# Mutational analysis of a minibinder against a Psychrobacter HNH domain-containing protein

The target is an HNH domain-containing protein from Psychrobacter, and the sequence used may be a single domain of it.

Target sequence: MAKVTPSMAKNQIKRSLLQIVDSHPNKTQKQQIWCYFDNCCAYCDVAIDPNSRQGHLDHLLAVQDGGSNNIYNFVLACHICNGDEKRETPWREFLINKCKNLSDSIYMERVAKIETWQKHSIMSQVDAEVLARMETIIDKAKANFDQSVEQMRILRDSITTN

Starting binder sequence: MIDELERILRTARSPEEAYRRARRVLARERRRGGSPANMYLISRIEFMLDVFEGDAESQVAFVGFALPRARRRAAQ

A model of the two together, with the target as the first chain:
């Protein structure tokens, strides 16, 4: 495992705190996603056994691009599309390429199905006041961590000075 | 039932009309009864119509996306 720096740890603190407000889908919500996509990959339409490890929930708008964990920002994807091929490619670009050798009507139907789902995304519309409060909480947590880092450096230095 | 639902989706003048006509077909088919598989299909389509409450366009679109696969499963 690569060395974990204080900067990397603060990034994880931020992510963990943000996800409390924007939590991942629970079991019932995951079942809704699977049901809407009829246990089939949204991109290639292959049937996926819900009792297998072959199905994944894929963010339509990636978290790094501002995507939320709202269920309407997820689709059901097979492990090949999700893990092997798409990765961080925007979903429309990926779907165009995936449907390259298929009829335009198939492509348009898959787009329409994803868009019909996605348009119900209640982005956790977080007004500016709530965002400022979240930033304050996160900044305080990071400041406390910085204080602990300094205390450990002082302890380390006291050990090395006779 | 699948053929009739597809016709409704193709010919309805609005999503709201399609929704009402689809509901009537499902109610008729439920009164008619049938195999456990047919009753399960009715319940799944009723669920699809309910998922996007207040948005007939999405309700009807969801059904439309599901019917081709439902037909394939019925043929097996």
């Amino acid at each position: 495992m690569a060395k974990v720096t204080p900067s990397m740890a603060k990034n994880q603190i931020k992510r963990s705190l943000l996800q409390i407000v924007d939590s991942h889908p629970n079991k019932t919500q995951k079942q809704q996603i699977w049901c809407y996509f009829d246990n089939c990959c949204a991109y290639c339409d292959v049937a996926i056994d819900p009792n297998s490890r072959q199905g994944h929930l894929d963010h339509l708008l990636a978290v790094q691009d501002g995507g939320s964990n709202n269920i309407y920002n997820f689709v059901l994807a097979c492990h090949i599309c999700n893990g092997d091929e798409k990765r961080e490619t925007p979903w429309r670009e990926f779907l165009i390429n995936k449907c390259k050798n298929l009829s335009d009507s198939i492509y348009m139907e898959r787009v329409a199905k994803i868009e019909t789902w996605q348009k119900h995304s209640i982005m956790s519309q977080v007004d500016a006041e709530v965002l400022a409060r979240m930033e304050t909480i996160i900044d305080k947590a990071k400041a406390n961590f910085d204080q602990s880092v300094e205390q450990m450096r002082i302890l380390r230095d006291s050990i090395t000075t006779n | 039932m699948i053929d009739e639902l597809e016709r409704i989706l193709r010919t309805a003048r609005s999503p709201e009309e399609a929704y009402r006509r689809a509901r009537r077909v499902l109610a008729r088919e439920r009164r008619r009864g049938g195999s456990p598989a047919n009753m399960y299909l009715i319940s799944r389509i009723e669920f699809m119509l309910d998922v996007f409450e207040g948005d007939a366009e999405s309700q009807v679109a969801f059904v439309g996306f599901a019917l081709p696969r439902a037909r394939r499963r019925a043929a097996q």

All structures and changes in binding described here are computed predictions, and none has been measured.

## The aromatic contacts and their charged neighbors

Step 1 introduces D55F/E57Q/F62I into the starting binder. Its loop residue Asp55 forms a salt bridge with target Lys119 and lies against target His120, to which it is hydrogen bonded. On binder helix 4, Glu57 pairs with the same lysine, and Phe62 rests on target Tyr36. Predicted affinity falls, and the starting design remains the parent sequence. The variant cannot be placed reliably on the target, so its contacts are unknown. Removing two negative charges near a lysine could be responsible, as could removing an aromatic ring.

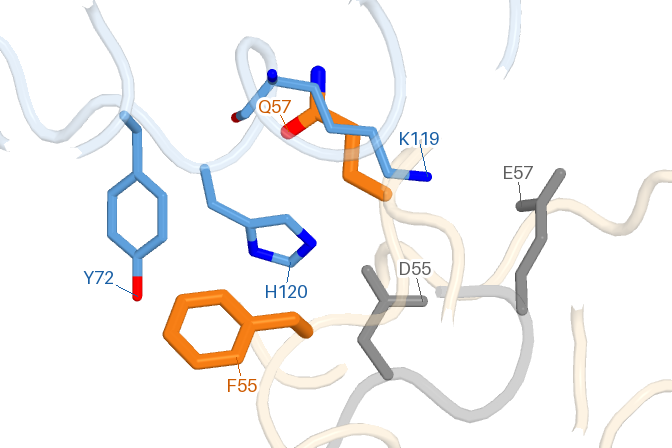
D55F and E57Q are overlaid on the parent pose near target Tyr72, Lys119 and His120, with old side chains in gray, new ones in orange and target residues in blue. Throughout, dashed lines are the polar contacts of just the one model drawn; a bond that most other predictions lack is treated as absent in the text.

Step 2 makes the single mutation F62L, replacing the binder ring that touches target Tyr36. This variant scores below the parent sequence and is set aside. No dependable binding mode emerges. Leucine is still hydrophobic, which suggests that the contact with the tyrosine depends on the size or flat aromatic face of phenylalanine.

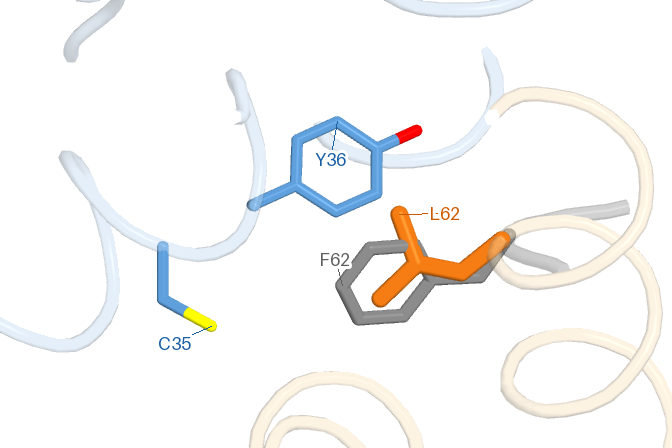
F62L is shown beside target Cys35 and Tyr36.

In step 3, F65K changes a helix 4 residue that lies across Ala112, Lys113 and Thr116 of a target helix. The result is a predicted loss, and Phe65 is retained. The modelled complex is too uncertain to show where the lysine goes. A flexible, charged chain is probably a poor cover for the methyl and methylene groups of this patch, and it may also be repelled by target Lys113.

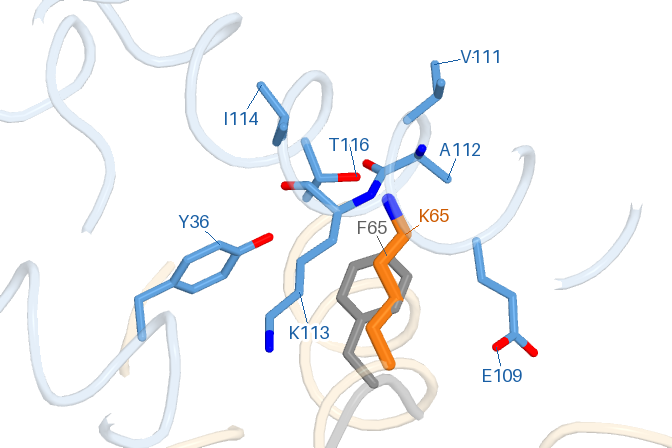
F65K is superimposed on the parent pose among target residues including Tyr36, Ala112, Lys113 and Thr116.

Step 4 combines F52H/F62D/R69K. Phe52, on binder helix 3, sits against target Tyr36, Trp117 and His120, and binder Phe62 shares that tyrosine. Binder Arg69 touches target Asp38 and Cys40 and forms salt bridges with target Asp38 and Asp45. The combination is expected to reduce affinity and is dropped. It yields no trustworthy pose. Making two aromatic contacts more polar is a plausible cause, although the exchange of arginine for lysine may contribute.

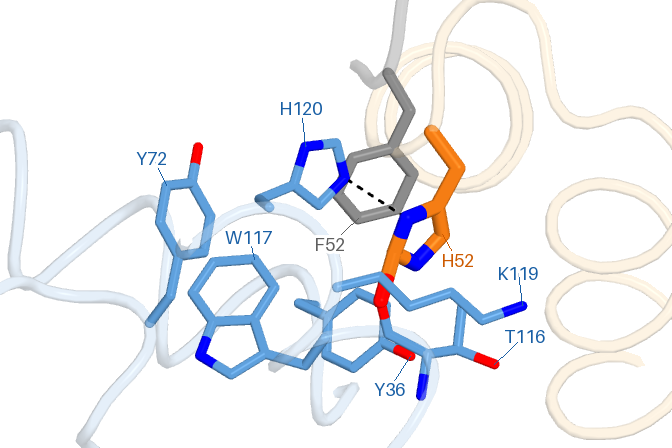
F52H appears with surrounding target residues, including Tyr36, Trp117 and His120.

Step 5 tests F52L/D55L/E57Y. These mutations replace the binder ring that meets target Tyr36, Trp117 and His120, along with both acids that pair with target Lys119. Predicted affinity falls, leaving the parent sequence unchanged. The position of the variant on the target is unresolved. As in step 1, an aromatic ring and two charges disappear together, so their effects cannot be separated.

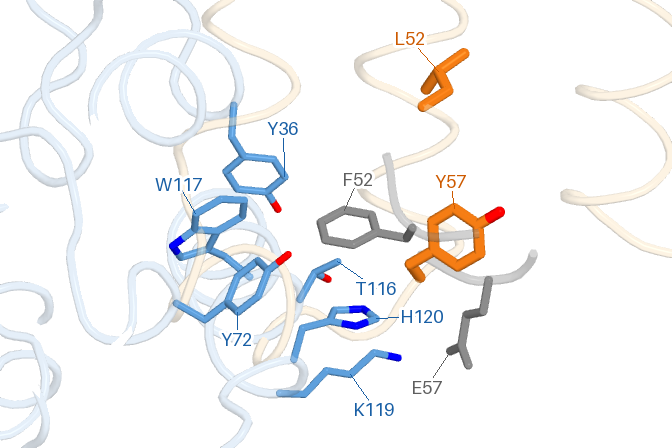
E57Y and F52L are laid onto the parent pose near target Tyr36, Trp117, Lys119 and His120.

Step 6 applies D55E/F65W/R72A. In the parent sequence, Asp55 engages target Lys119 and His120, Phe65 covers target Ala112, Lys113 and Thr116, and Arg72 has no persistent partner on the target. Predicted affinity rises sharply, and all three mutations pass into the new parent sequence.

Binder Trp65 keeps the contacts of the phenylalanine and also reaches target Tyr36 and Glu109. Binder Glu55 gives up the salt bridge and hydrogen bond and lies against target His120 and Met123, while binder Ala72 makes no lasting contact. Elsewhere, binder Arg44 settles against target Cys35 and Asp38 and gains a hydrogen bond to the backbone of target Tyr36. The larger indole ring may help by spanning two helical segments of the target, but this step alone cannot assign the gain to any one mutation.

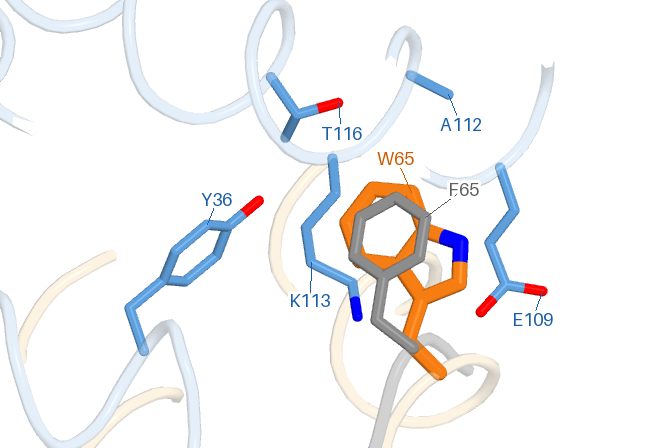
F65W is shown with target Tyr36, Glu109, Ala112, Lys113 and Thr116.

Step 7 introduces F47P/F52G/R69E. Binder Phe47 now contacts target Gln32 and Cys35, binder Phe52 still meets target Tyr36, Trp117 and His120, and binder Arg69 pairs with target Asp38 and Asp45. The variant scores far below the parent sequence and is discarded. No well-defined complex is predicted, and several causes are possible. Proline and glycine each remove a ring and tend to destabilize a helix, while glutamate brings a negative charge toward two target aspartates.

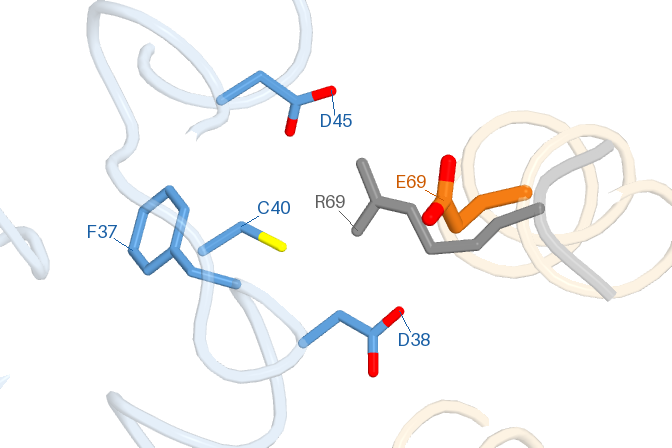
R69E is overlaid on the parent pose beside target Phe37, Asp38, Cys40 and Asp45.

In step 8, W65F alone restores the original residue where the binder's tryptophan touches target Tyr36, Glu109, Ala112, Lys113 and Thr116. A large predicted loss follows, so Trp65 stays. The revertant has no reliable placement despite retaining Glu55 and Ala72. This isolates the tryptophan as necessary for the gain in step 6, probably because it covers surface that the smaller ring cannot.

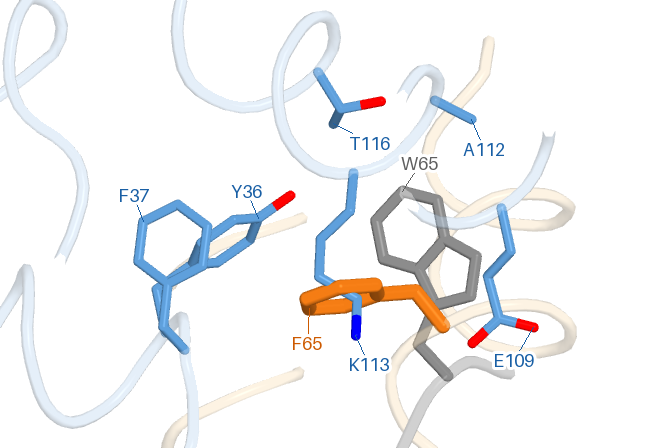
W65F is superimposed on the parent pose with target residues including Tyr36, Glu109, Lys113 and Thr116.

Step 9 places E55Y in the binder loop, where the glutamate leans on target His120 and Met123. The mutation is expected to reduce affinity greatly and is not adopted. The prediction leaves the tyrosine's contacts undetermined. A bulky ring may fit this loop poorly, or a negative charge near target Lys119 may matter even without a steady salt bridge.

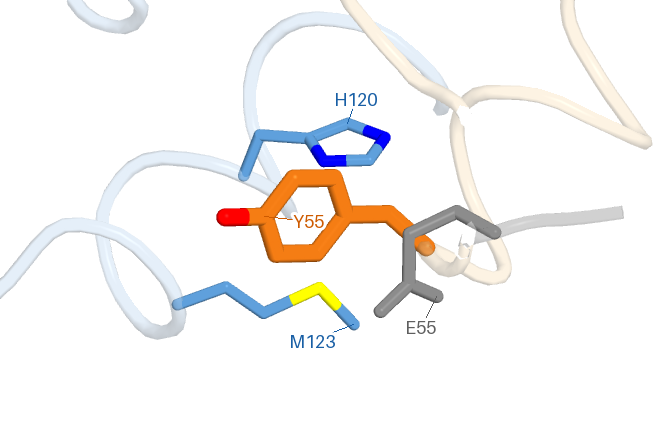
E55Y is laid onto the parent pose next to target His120 and Met123.

Step 10 examines V51F/W65F/A74L. Binder Val51 touches target Gln32, binder Trp65 spans target Tyr36 and the helix bearing Glu109 and Thr116, and binder Ala74 has no regular target contact. Predicted affinity falls steeply, and the parent sequence is kept.

Binder Phe51 reaches target Tyr36 and Trp117 as well as Gln32, and binder Glu55 and Glu57 gain salt bridges with target Lys119. However, binder Phe65 no longer touches target Tyr36, and binder Arg44 loses its packing against target Cys35 and its hydrogen bonds to the backbone of Cys35 and Tyr36. Binder Leu74 finds no steady partner. Given step 8, losing the tryptophan is the likeliest cause, and the added contacts evidently do not compensate.

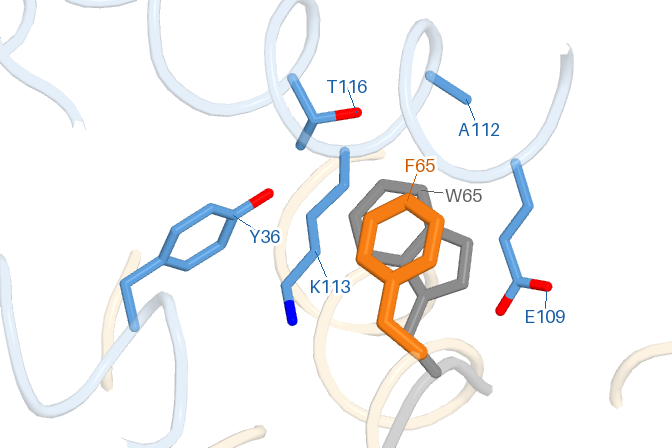
W65F is shown against target Tyr36, Glu109, Ala112, Lys113 and Thr116.

## Positions along helices 3 and 4

Step 11 makes the mutation P68R in binder helix 4, where the proline has no consistent contact with the target. This produces a predicted gain, and the variant becomes the parent sequence. Arg68 forms a salt bridge with target Glu109, at the edge of the patch covered by binder Trp65. The new charge pair is a likely reason. Replacing proline, which lacks the amide hydrogen used in helical hydrogen bonds, may also steady the helix.

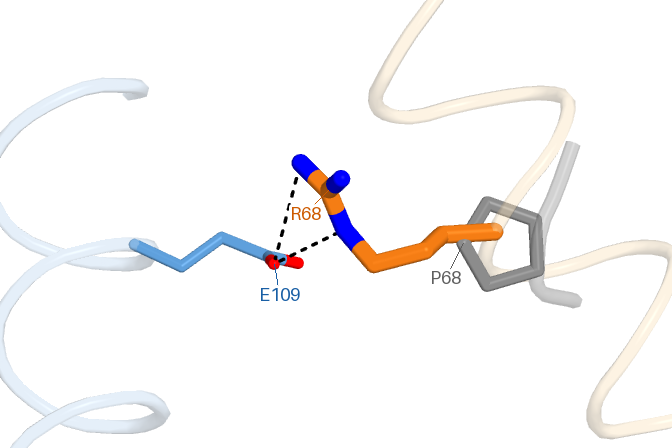
P68R is shown with target Glu109.

In step 12, F52V alters the helix 3 residue that nestles among target Tyr36, Trp117 and His120. The variant scores far below the parent sequence, which keeps Phe52. No convincing bound arrangement is found. Earlier mutations at this position came with others, whereas this one shows that replacing the ring is costly by itself. Valine is probably too short to reach the target's rings, and its branching near the backbone is also less suited to a helix.

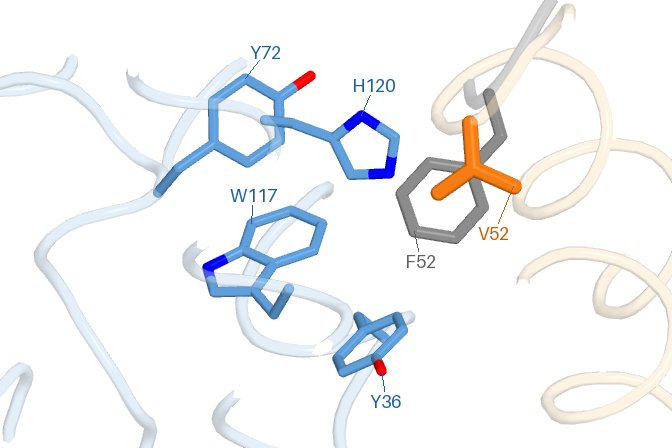
F52V appears among target Tyr36, Tyr72, Trp117 and His120.

Step 13, Y40F, removes the hydroxyl from binder Tyr40, a helix 3 residue that hydrogen bonds to target Asp38. Predicted affinity is essentially unchanged, and the mutation is not carried forward. Phe40 has no stable contact, and binder Arg69 stops packing against the aspartate. The hydrogen bond appears dispensable, perhaps because binder arginines already supply Asp38 with charged partners.

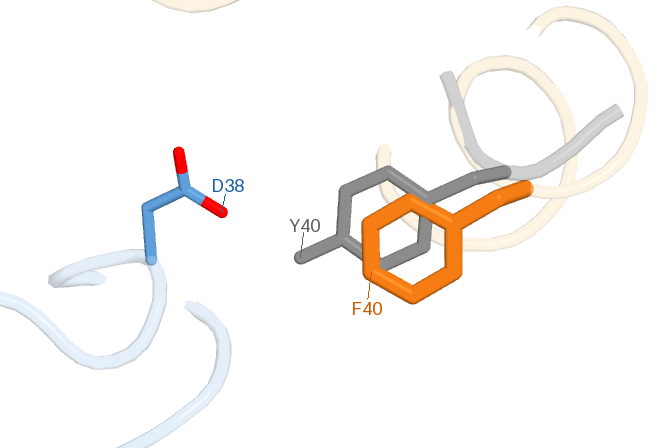
Y40F is shown beside target Asp38.

Step 14 tests F47L on the same binder helix, where the phenylalanine lies along target Gln31, Gln32 and Cys35. The variant scores about level with the parent sequence, so Phe47 remains. Of these contacts, Leu47 keeps only Cys35, while binder Val51 picks up a contact with target Tyr72. A medium-sized hydrophobic side chain seems sufficient here. The same substitution gives a predicted loss at binder position 62, possibly because that residue faces an aromatic partner.

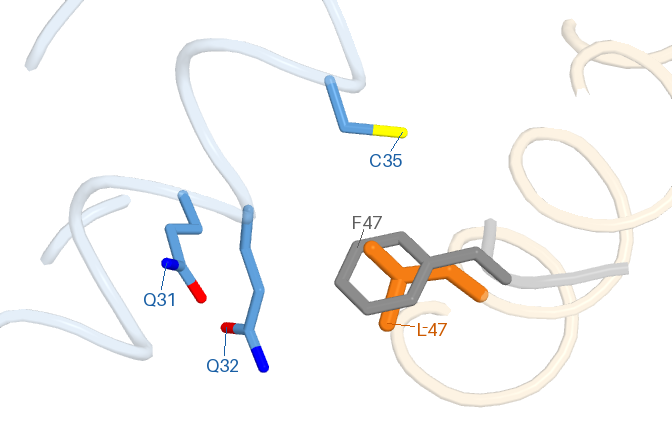
F47L is shown alongside target Gln31, Gln32 and Cys35.

## The polar contacts at target His120 and Asp38

Step 15 shortens a binder loop side chain with E55D. In the current parent sequence, Glu55 rests against target His120. There is no appreciable predicted gain or loss, and the glutamate is retained. Asp55 recovers its salt bridge with target Lys119 and its hydrogen bond to His120, while binder Ser58 switches its hydrogen bond from that histidine to the lysine. The two acids appear to offer comparable arrangements, which suggests that D55E contributes little to the gain in step 6.

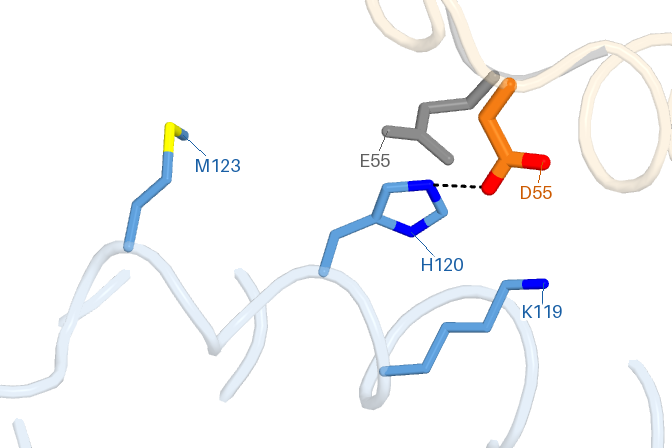
E55D appears with target Lys119, His120 and Met123.

Step 16 introduces R73N in binder helix 4, replacing an arginine that forms a salt bridge with target Asp38. Predicted affinity holds about steady, and the parent sequence keeps Arg73. Asn73 makes no sustained contact with the target. As with Y40F, the lost interaction may be redundant, since binder Arg44 and Arg69 also pair with this aspartate.

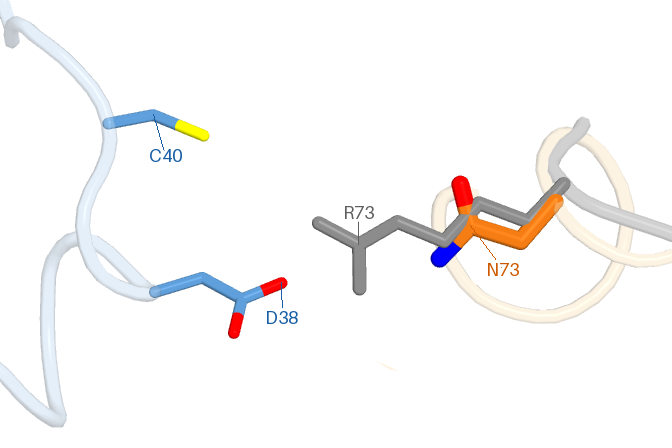
R73N is shown near target Asp38 and Cys40.

## The interface as a whole

The best design is the one from step 11, which carries D55E/F65W/P68R/R72A. It scores far above the starting binder, and its interface is predicted with confidence.

Final binder sequence: MIDELERILRTARSPEEAYRRARRVLARERRRGGSPANMYLISRIEFMLDVFEGEAESQVAFVGWALRRARARAAQ

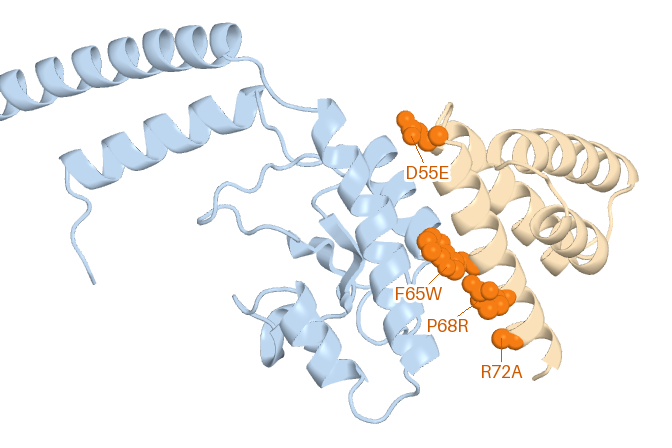
The whole final complex is shown with the target in pale blue, the binder in pale orange and the side chains that differ from the start as orange spheres.

The predictions favor a binder that gathers aromatic side chains around target Tyr36. Binder position 65 does best with tryptophan, which links that tyrosine to the target surface from Glu109 to Thr116. Phenylalanine is favored at position 52, facing target Tyr36, Trp117 and His120, and at position 62, also facing Tyr36. Position 47 is less demanding and accepts leucine or phenylalanine.

Around this core, the predictions favor complementary charge: arginine at binder position 68 opposite target Glu109, and either aspartate or glutamate at position 55 near target Lys119 and His120. Binder Arg44 and Arg69 engage the acidic target loop around Asp38, although neither is tested alone. The further contacts that binder Tyr40 and Arg73 make there can each be given up separately at little predicted cost.

The mutations to avoid are those that shrink the aromatic residues at binder positions 52, 62 and 65, put lysine at 65, or put tyrosine at 55. Proline or glycine in helix 3 and an acid at position 69 also look unfavorable, though they are tested only together. For this target, extra contacts elsewhere are not predicted to make up for losing the tryptophan at position 65.